A phenylalanine on a strand of the GlcG protein marks the site studied here, where it lies among loops and helices rich in charged side chains. GlcG is the target, and the binder is a 119-residue nanobody. All structures and outcomes below are a model's predictions of binding, and none comes from experiment.

Target sequence: MILTDELCDKLCAAAKEKSREIGIDISFAISDENGLPRVYRRYGEALVLSITLVPGKAYTAAVTQCKTKDVAEAAAEGASLMAIQTNDPRITLVAGGYPLFADGKIAGGIGVGGGSEAQDCEIAEYVVSVFNEAIK

Starting nanobody sequence: QVQLQESGGGLVQAGGSLRLSCAASGTFSSFASMGWYRQAPGKQREWVAGISYSGSTEYADFVKGRFTISRDNAKNTVFLQMNSLKPEDTAVYYCNRGDSKYDTDYGPWGKGTQVTVSS

This is the structural model for those sequences.
């Protein structure tokens, strides 16, 4: 199992540290490769809406193996995944969800929320980089 | 499994141009953001350019308008048009997921395509 409890703790620490650098409170979530939850952590006074959105971002990234931003583009009006949320209401079409890969295979997904789209993505990308370094 | 095949590299004089192609096959989702990366001898692989499913692009600072990334979603193919090539651009070029400088190590990587720019 690549997403050990220890690695999950390390990813949480990375998300927290980056959010402190930016100066915002966030929610952070990790899902395993099957979309099962591993971690949800709300830091400080992170936006209440993120309690449902952020686990959804992690889930979506894991099961689609795509960033939630990419799934959202594919789910736009007239696009092929337009009705995806009717199929699975857990699918979250808000940026800030990122897949984790090990040796080309899905290892899980993460979600970040509580800031602007740019802030959420910056934190998520940093966490992905920490994951990638840790599994080397 | 996703299979990634880079092509279009070669030898070119400084100031010249090359067009790289990347074909993805297998069960790969065509919705993924894609990027070009390069690795020079003795250096770490570095992100060059990225493109989202909808066509939004981003470039590393060293590109300075010399390269253009594009994609054909129907063919699941990504391109890199490289103009005004410099000897510093000499590297093996790879495609993979990721549209930003922090989106590395998505493996598996293809064999890449060698670009060599002579002075």
């Amino acid at each position: 199992m690549i997403l050990t409890d220890e690695l999950c703790d390390k990813l949480c620490a990375a998300a927290k540290e980056k959010s402190r650098e930016i100066g915002i409170d966030i929610s952070f979530a990790i899902s395993d490769e099957n979309g099962l939850p591993r971690v949800y952590r709300r830091y400080g006074e992170a936006l209440v809406l993120s309690i449902t959105l952020v686990p959804g971002k992690a889930y979506t990234a894991a099961v689609t193996q795509c960033k939630t931003k990419d799934v959202a583009e594919a789910a736009a009006e007239g696009a092929s995944l337009m009705a995806i949320q009717t199929n699975d209401p857990r699918i979250t079409l808000v940026a800030g969800g990122y897949p984790l890969f090990a040796d080309g295979k899905i290892a899980g997904g993460i979600g970040v929320g509580g800031g602007s789209e740019a802030q959420d993505c910056e934190i998520a990308e940093y966490v992905v980089s920490v994951f990638n370094e840790a599994i080397k | 499994q996703v299979q990634l095949q880079e092509s279009g590299g070669g030898l070119v004089q400084a100031g010249g141009s090359l067009r790289l192609s990347c074909a993805a096959s297998g069960t790969f989702s065509s919705f993924a953001s894609m990027g070009w990366y390069r690795q020079a001898p003795g250096k770490q692989r570095e992100w060059v350019a990225g493109i989202s499913y909808s066509g939004s692009t981003e470039y590393a600072d060293f590109v300075k308008g010399r390269f253009t990334i594009s994609r054909d979603n129907a063919k699941n193919t990504v391109f890199l048009q490289m103009n005004s090539l410099k000897p510093e651009d000499t590297a093996v070029y790879y495609c993979n997921r990721g549209d930003s400088k922090y989106d590395t190590d998505y493996g598996p990587w293809g064999k890449g395509t060698q670009v060599t720019v002579s002075s």

Residues are numbered sequentially along each chain, without an antibody numbering scheme. In the starting complex, the binder's first two recognition loops, CDR1 and CDR2, meet target C66, D70, E73, A74 and L81. The third, CDR3, runs past the phenylalanine, F101, and also reaches target K67, G104, E125, N132 and K136. Each round alters the baseline, meaning the best design up to that point.

Round 1 changes G to Y at position 98 in CDR3, and predicted binding is improved. The glycine has no lasting contact, and the tyrosine only grazes target K67. Elsewhere, binder S100 gains packing against target E125, binder D99 and D103 lose their salt bridges to K67, and binder Y106 leaves target F101. The tyrosine's own contact explains little, so the benefit may come from reshaping or stiffening the loop once a flexible glycine is gone. The variant becomes the baseline.

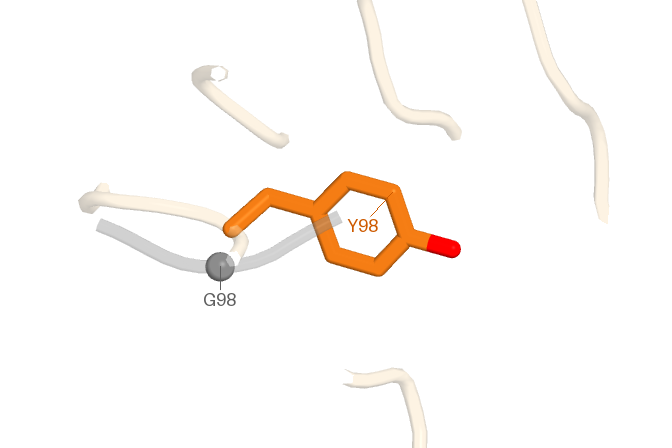
G to Y at position 98, with the old side chain in gray and the new one in orange; target residues, blue in these close-ups, are too distant to appear here. Here and below, any dashes link polar atoms that lie close in one sampled model; the text follows the consensus of the predictions, so the two can differ.

Round 2 substitutes D to Q at position 105 in CDR3, leaving predicted binding essentially unchanged. In this baseline the aspartate has no persistent partner on the target, and the glutamine finds none either. Binder Y106 returns to target F101 without evident benefit, and the baseline stands.

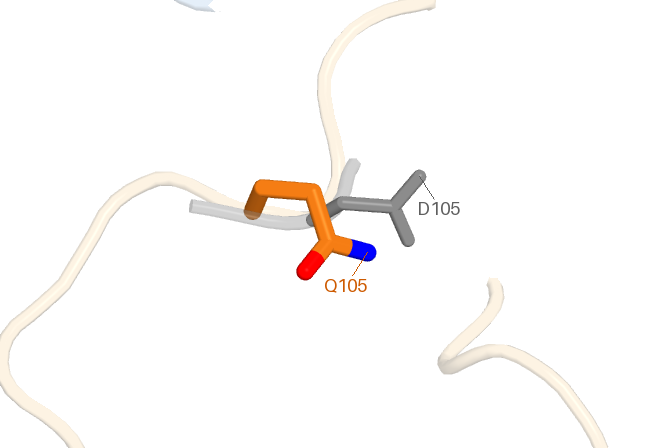
D to Q at position 105, with no target residue near enough to be drawn.

Round 3 combines F to R at position 31 in CDR1 with S to D at position 100 in CDR3. Predicted binding is sharply reduced, and the model cannot place the binder reliably. In the baseline, F31 rests on the nonpolar target residues A74 and L81, while S100 packs against target E125 and hydrogen-bonds to it. Arginine would bring a charge to a hydrophobic patch, and aspartate would face another acid. Either could be responsible, and neither is kept.

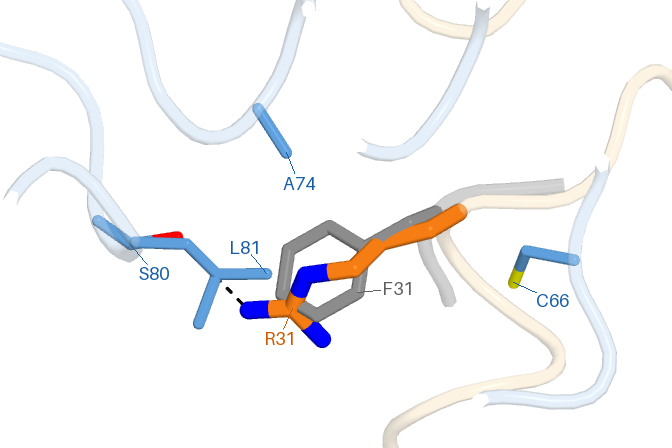
F to R at position 31, shown with target C66, A74, S80 and L81.

With A to L at position 32 in CDR1, round 4 leaves predicted binding about level. The alanine lightly brushes target C66 and D70, whereas the longer leucine packs against C66. This extra nonpolar contact brings no clear return, so alanine stays.

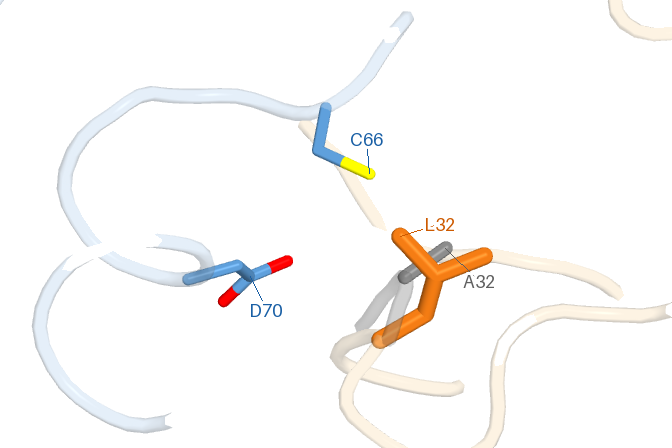
A to L at position 32, beside target C66 and D70.

Round 5 tests S to K at position 100, and predicted binding is greatly reduced. No dependable pose emerges to replace the one in which serine hydrogen-bonds to target E125 and packs against it. Lysine might seem a natural partner for a glutamate, but opposite charges help only if the side chain fits. Together with round 3, this suggests a position suited to a small, neutral hydrogen-bond donor, although the aspartate was not tested alone. Serine is retained.

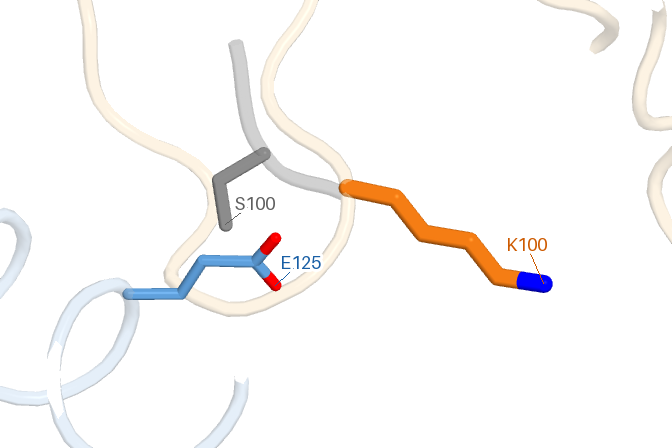
S to K at position 100, laid onto the baseline's pose next to target E125.

In round 6, D to L at position 99 and Y to S at position 106, both in CDR3, together give improved predicted binding. Binder D99 sits near the like charge of target D70. Leucine removes that pairing, keeps the backbone hydrogen bond to target K67 and packs on target P99. At position 106, the tyrosine's packing against target K136 gives way to a serine that lies against F101 and hydrogen-bonds to N132.

Binder D105 and P108 also gain packing on target N132 and G104, respectively, while binder R97 loses its hydrogen bond to the backbone of target Q65. Relief of repulsion and a closer fit are both plausible causes, but the effects of the two substitutions cannot be separated. Both enter the baseline.

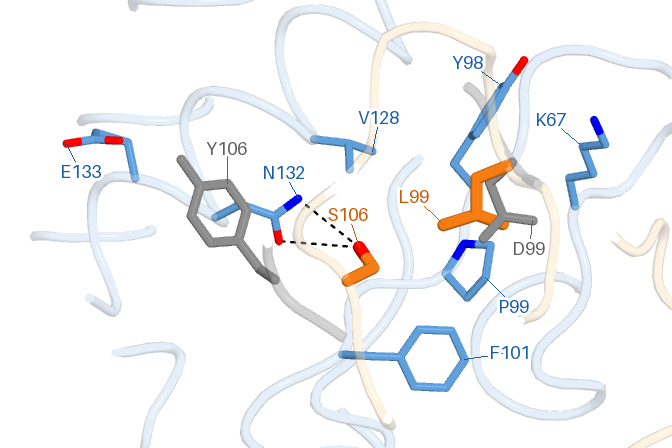
D to L at position 99 and Y to S at position 106, with target residues including K67, P99, F101 and N132.

Predicted binding is reduced in round 7, which makes the substitution D to M at position 103 in CDR3. The binder's aspartate hydrogen-bonds to target N132, whereas methionine packs on V128 in the same helix. Binder D105 also loses its packing on N132. The new hydrophobic contact apparently does not make up for the disturbance around this asparagine, and the aspartate stays.

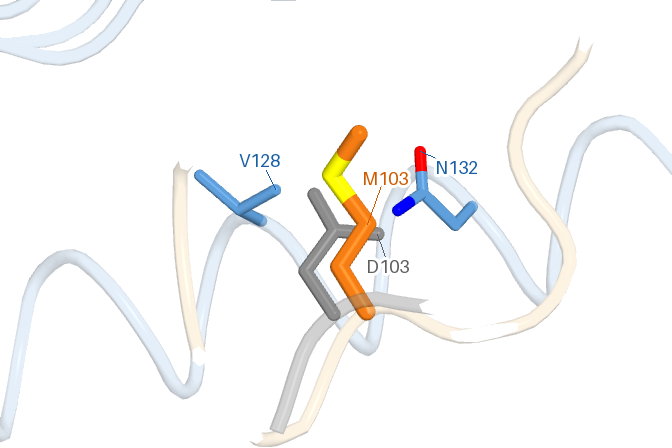
D to M at position 103, near target V128 and N132.

Round 8 returns to CDR1 with A to S at position 32, and predicted binding is effectively unchanged. Serine keeps the faint contacts with target C66 and D70 and adds an equally faint one with Q65. Its hydroxyl forms no steady hydrogen bond to the target, and the substitution is not adopted.

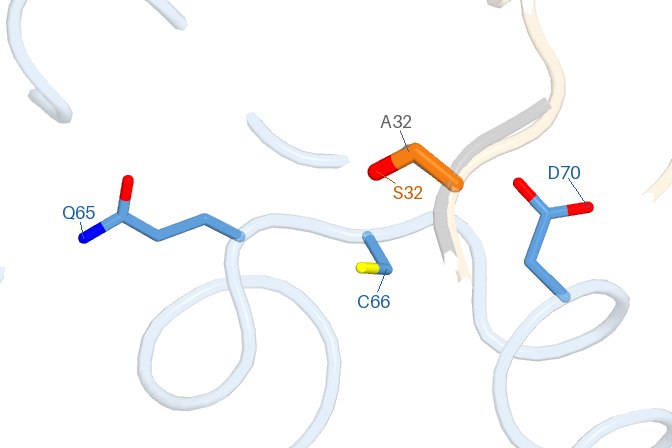
A to S at position 32, with target Q65, C66 and D70.

Round 9 introduces S to K at position 52 in CDR2, which reduces predicted binding. The serine hydrogen-bonds to target E73. Lysine packs against that glutamate without forming a salt bridge, and it brings its positive charge close to target K69. A lost hydrogen bond and added repulsion probably account for the decline, and the baseline keeps its serine.

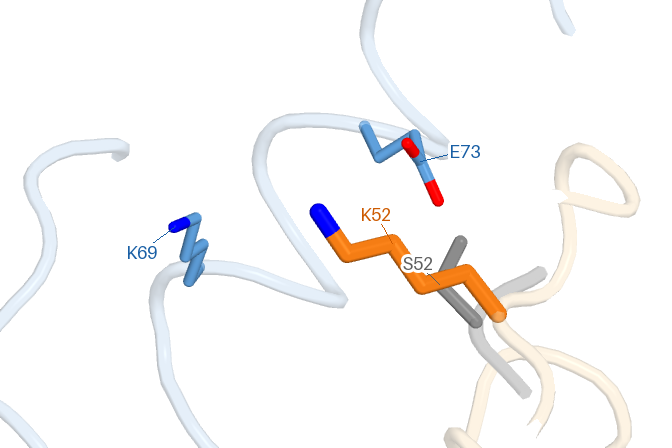
S to K at position 52, alongside target K69 and E73.

For round 10, the substitution is S to E at position 29 in CDR1, and predicted binding shows no real change. Serine only skims target T64 and C66, and glutamate makes no lasting contact. The position appears peripheral to the interface, and the baseline is unaltered.

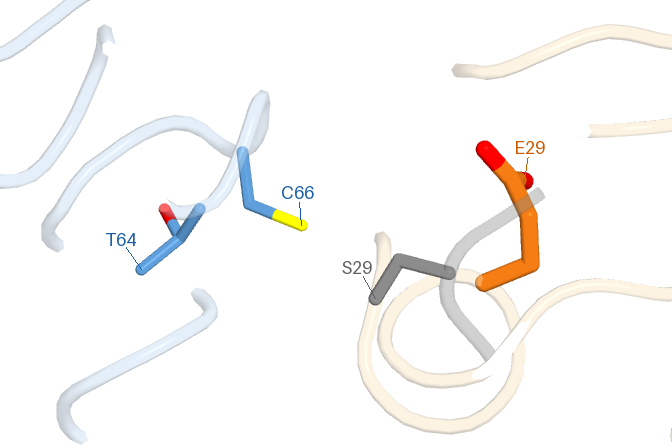
S to E at position 29, shown with target T64 and C66.

Round 11 pairs A to P at position 32 with S to N at position 33, both in CDR1. Predicted binding is severely reduced, and the binder's placement becomes uncertain. In the baseline, A32 makes only glancing contact, but S33 hydrogen-bonds to target D70 through both backbone and side chain. Proline could distort that backbone, and the larger asparagine could spoil the side-chain geometry. The round does not distinguish these possibilities, and both substitutions are dropped.

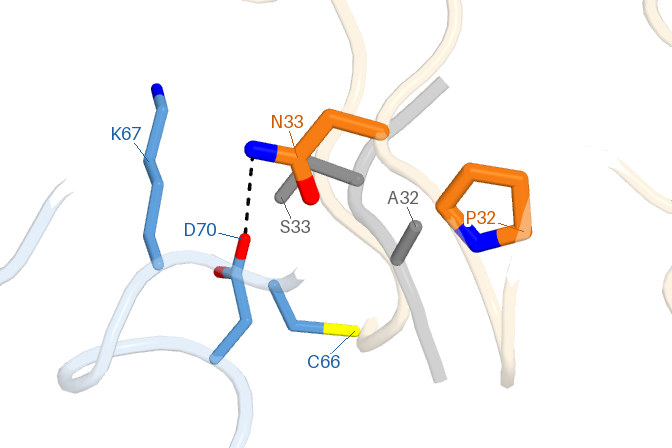
A to P at position 32 and S to N at position 33, with target C66, K67 and D70.

Round 12 changes G to S at position 107 in CDR3, and the result is improved predicted binding. Glycine is only loosely in touch with target F101 and G104, whereas serine hydrogen-bonds to the backbone of target D103 and G104. A short hydroxyl side chain seems well suited to the exposed peptide groups of this loop. Binder L99 also gains packing on target Y98. Binder D103 loses its hydrogen bond to target N132, so that bond alone may not explain round 7. The serine is carried forward.

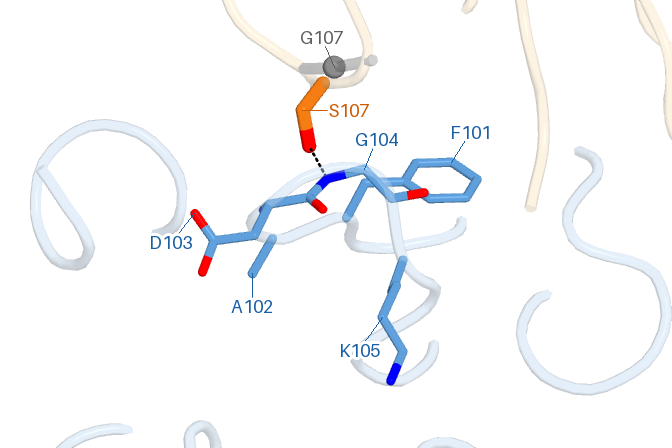
G to S at position 107, beside the target stretch from F101 to K105.

Substituting L to W at position 99 in round 13 leaves predicted binding much reduced. Leucine packs on target Y98 and P99 and hydrogen-bonds through its backbone to target K67. Tryptophan packs on K67, P99 and F101, but the backbone bond disappears, as does the one from binder Y98 to K67. Binder D105 loses its packing on target N132 and S106 its hydrogen bond there, although binder D103 regains one. The bulky ring probably pushes CDR3 out of position, and leucine remains.

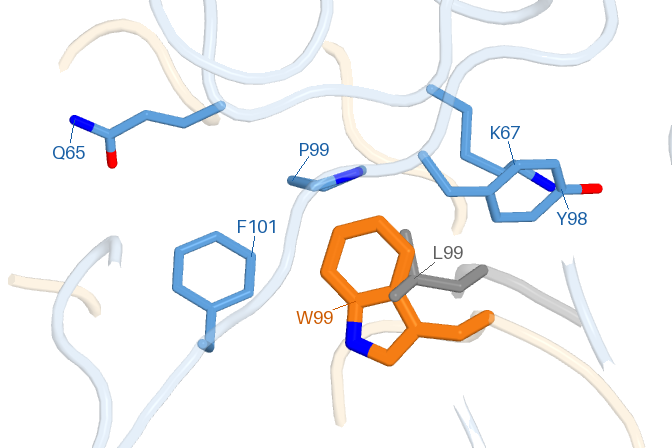
L to W at position 99, among target Q65, K67, Y98, P99 and F101.

Round 14 makes the substitution A to T at position 32, and predicted binding is improved. Like alanine, threonine makes only light contact with target C66 and D70. Farther away, binder framework residue Q3 gains a hydrogen bond to the backbone of target G104, and binder L99 loses its packing on target Y98. The local contacts do not explain the gain. Threonine's branching next to the backbone, which leucine and serine lack, may subtly adjust CDR1. This variant is the new baseline.

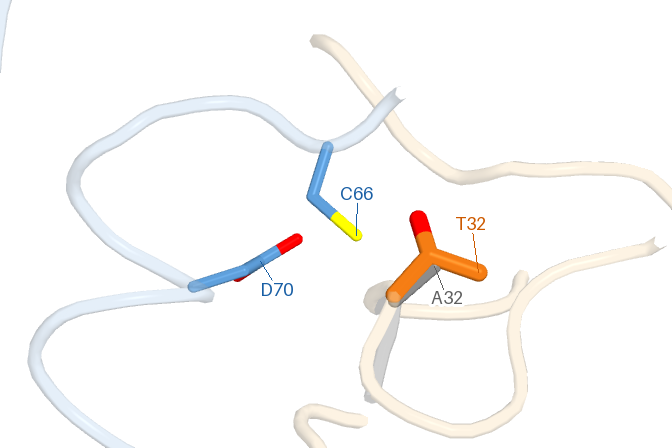
A to T at position 32, next to target C66 and D70.

Round 15 brings together S to R at position 30 in CDR1 and S to N at position 106 in CDR3, and predicted binding is strongly reduced. Binder S30 has no steady contact, and arginine just reaches target S80. Binder S106 hydrogen-bonds to target N132, whereas asparagine merely brushes N132 and F101. Binder Q3 also loses its bond to target G104, binder L99 packs on target K67, and binder D105 approaches the like charge of target E133. These shifts suggest a poorer fit around position 106, but a contribution from the arginine cannot be excluded. Neither substitution is kept.

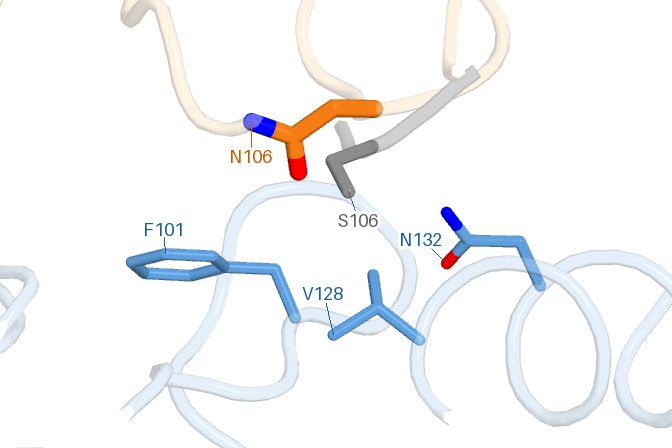
S to N at position 106, with target F101, V128 and N132.

Round 16 revisits D to Q at position 105, and predicted binding is again practically unchanged. The aspartate now packs on target N132 and forms a salt bridge with target K136. Glutamine preserves the packing and gives up the salt bridge, which suggests that this charge pair adds little. The baseline stays in place.

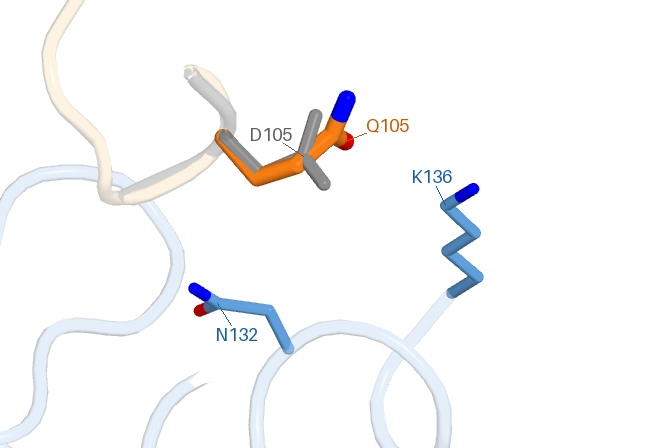
D to Q at position 105, near target N132 and K136.

The best design overall is the baseline set in round 14. It carries A to T at position 32, G to Y at 98, D to L at 99, Y to S at 106 and G to S at 107. Its predicted binding is greatly improved over the start, and its interface is modelled with confidence.

Final nanobody sequence: QVQLQESGGGLVQAGGSLRLSCAASGTFSSFTSMGWYRQAPGKQREWVAGISYSGSTEYADFVKGRFTISRDNAKNTVFLQMNSLKPEDTAVYYCNRYLSKYDTDSSPWGKGTQVTVSS

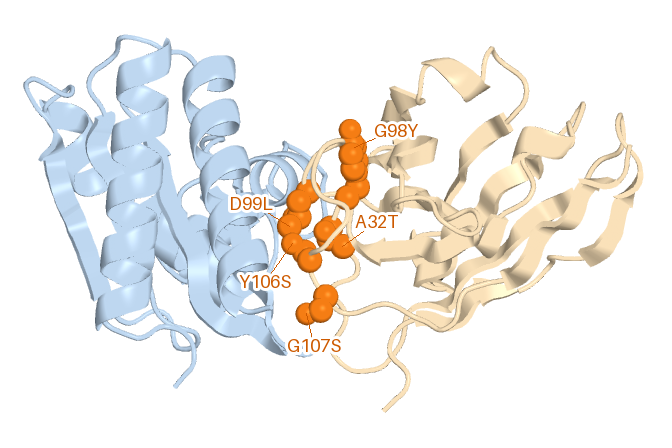
The whole final complex, with the target in pale blue, the binder in pale orange and the side chains that differ from the start as orange spheres.

For this target, the predictions favor compact polar side chains opposite the acidic residues: serines at binder positions 33 for D70, 52 and 54 for E73, and 100 for E125. Nonpolar packing comes from binder F31 and Y53 around target A74, with F31 also reaching L81, and from a medium-sized leucine at 99 against target P99. Binder R97 lies against target F101. The modelled CDR3 does best with tyrosine at 98, backbone bonds from 98 and 99 to target K67, aspartate at 103, and serines at 106 and 107 that reach target N132 and the loop around G104. Threonine is preferred at 32, while positions 29 and 105 tolerate the alternatives tried.

The predictions argue against lysine at 52 or 100, even with a glutamate nearby, and against tryptophan at 99 or methionine at 103. Arginine at 30 or 31, proline at 32, asparagine at 33 or 106 and aspartate at 100 also warrant caution, although each was tested only in a pair. Overall, well-placed hydrogen bonds and side chains of fitting size appear to matter more to predicted binding here than added charge or bulk.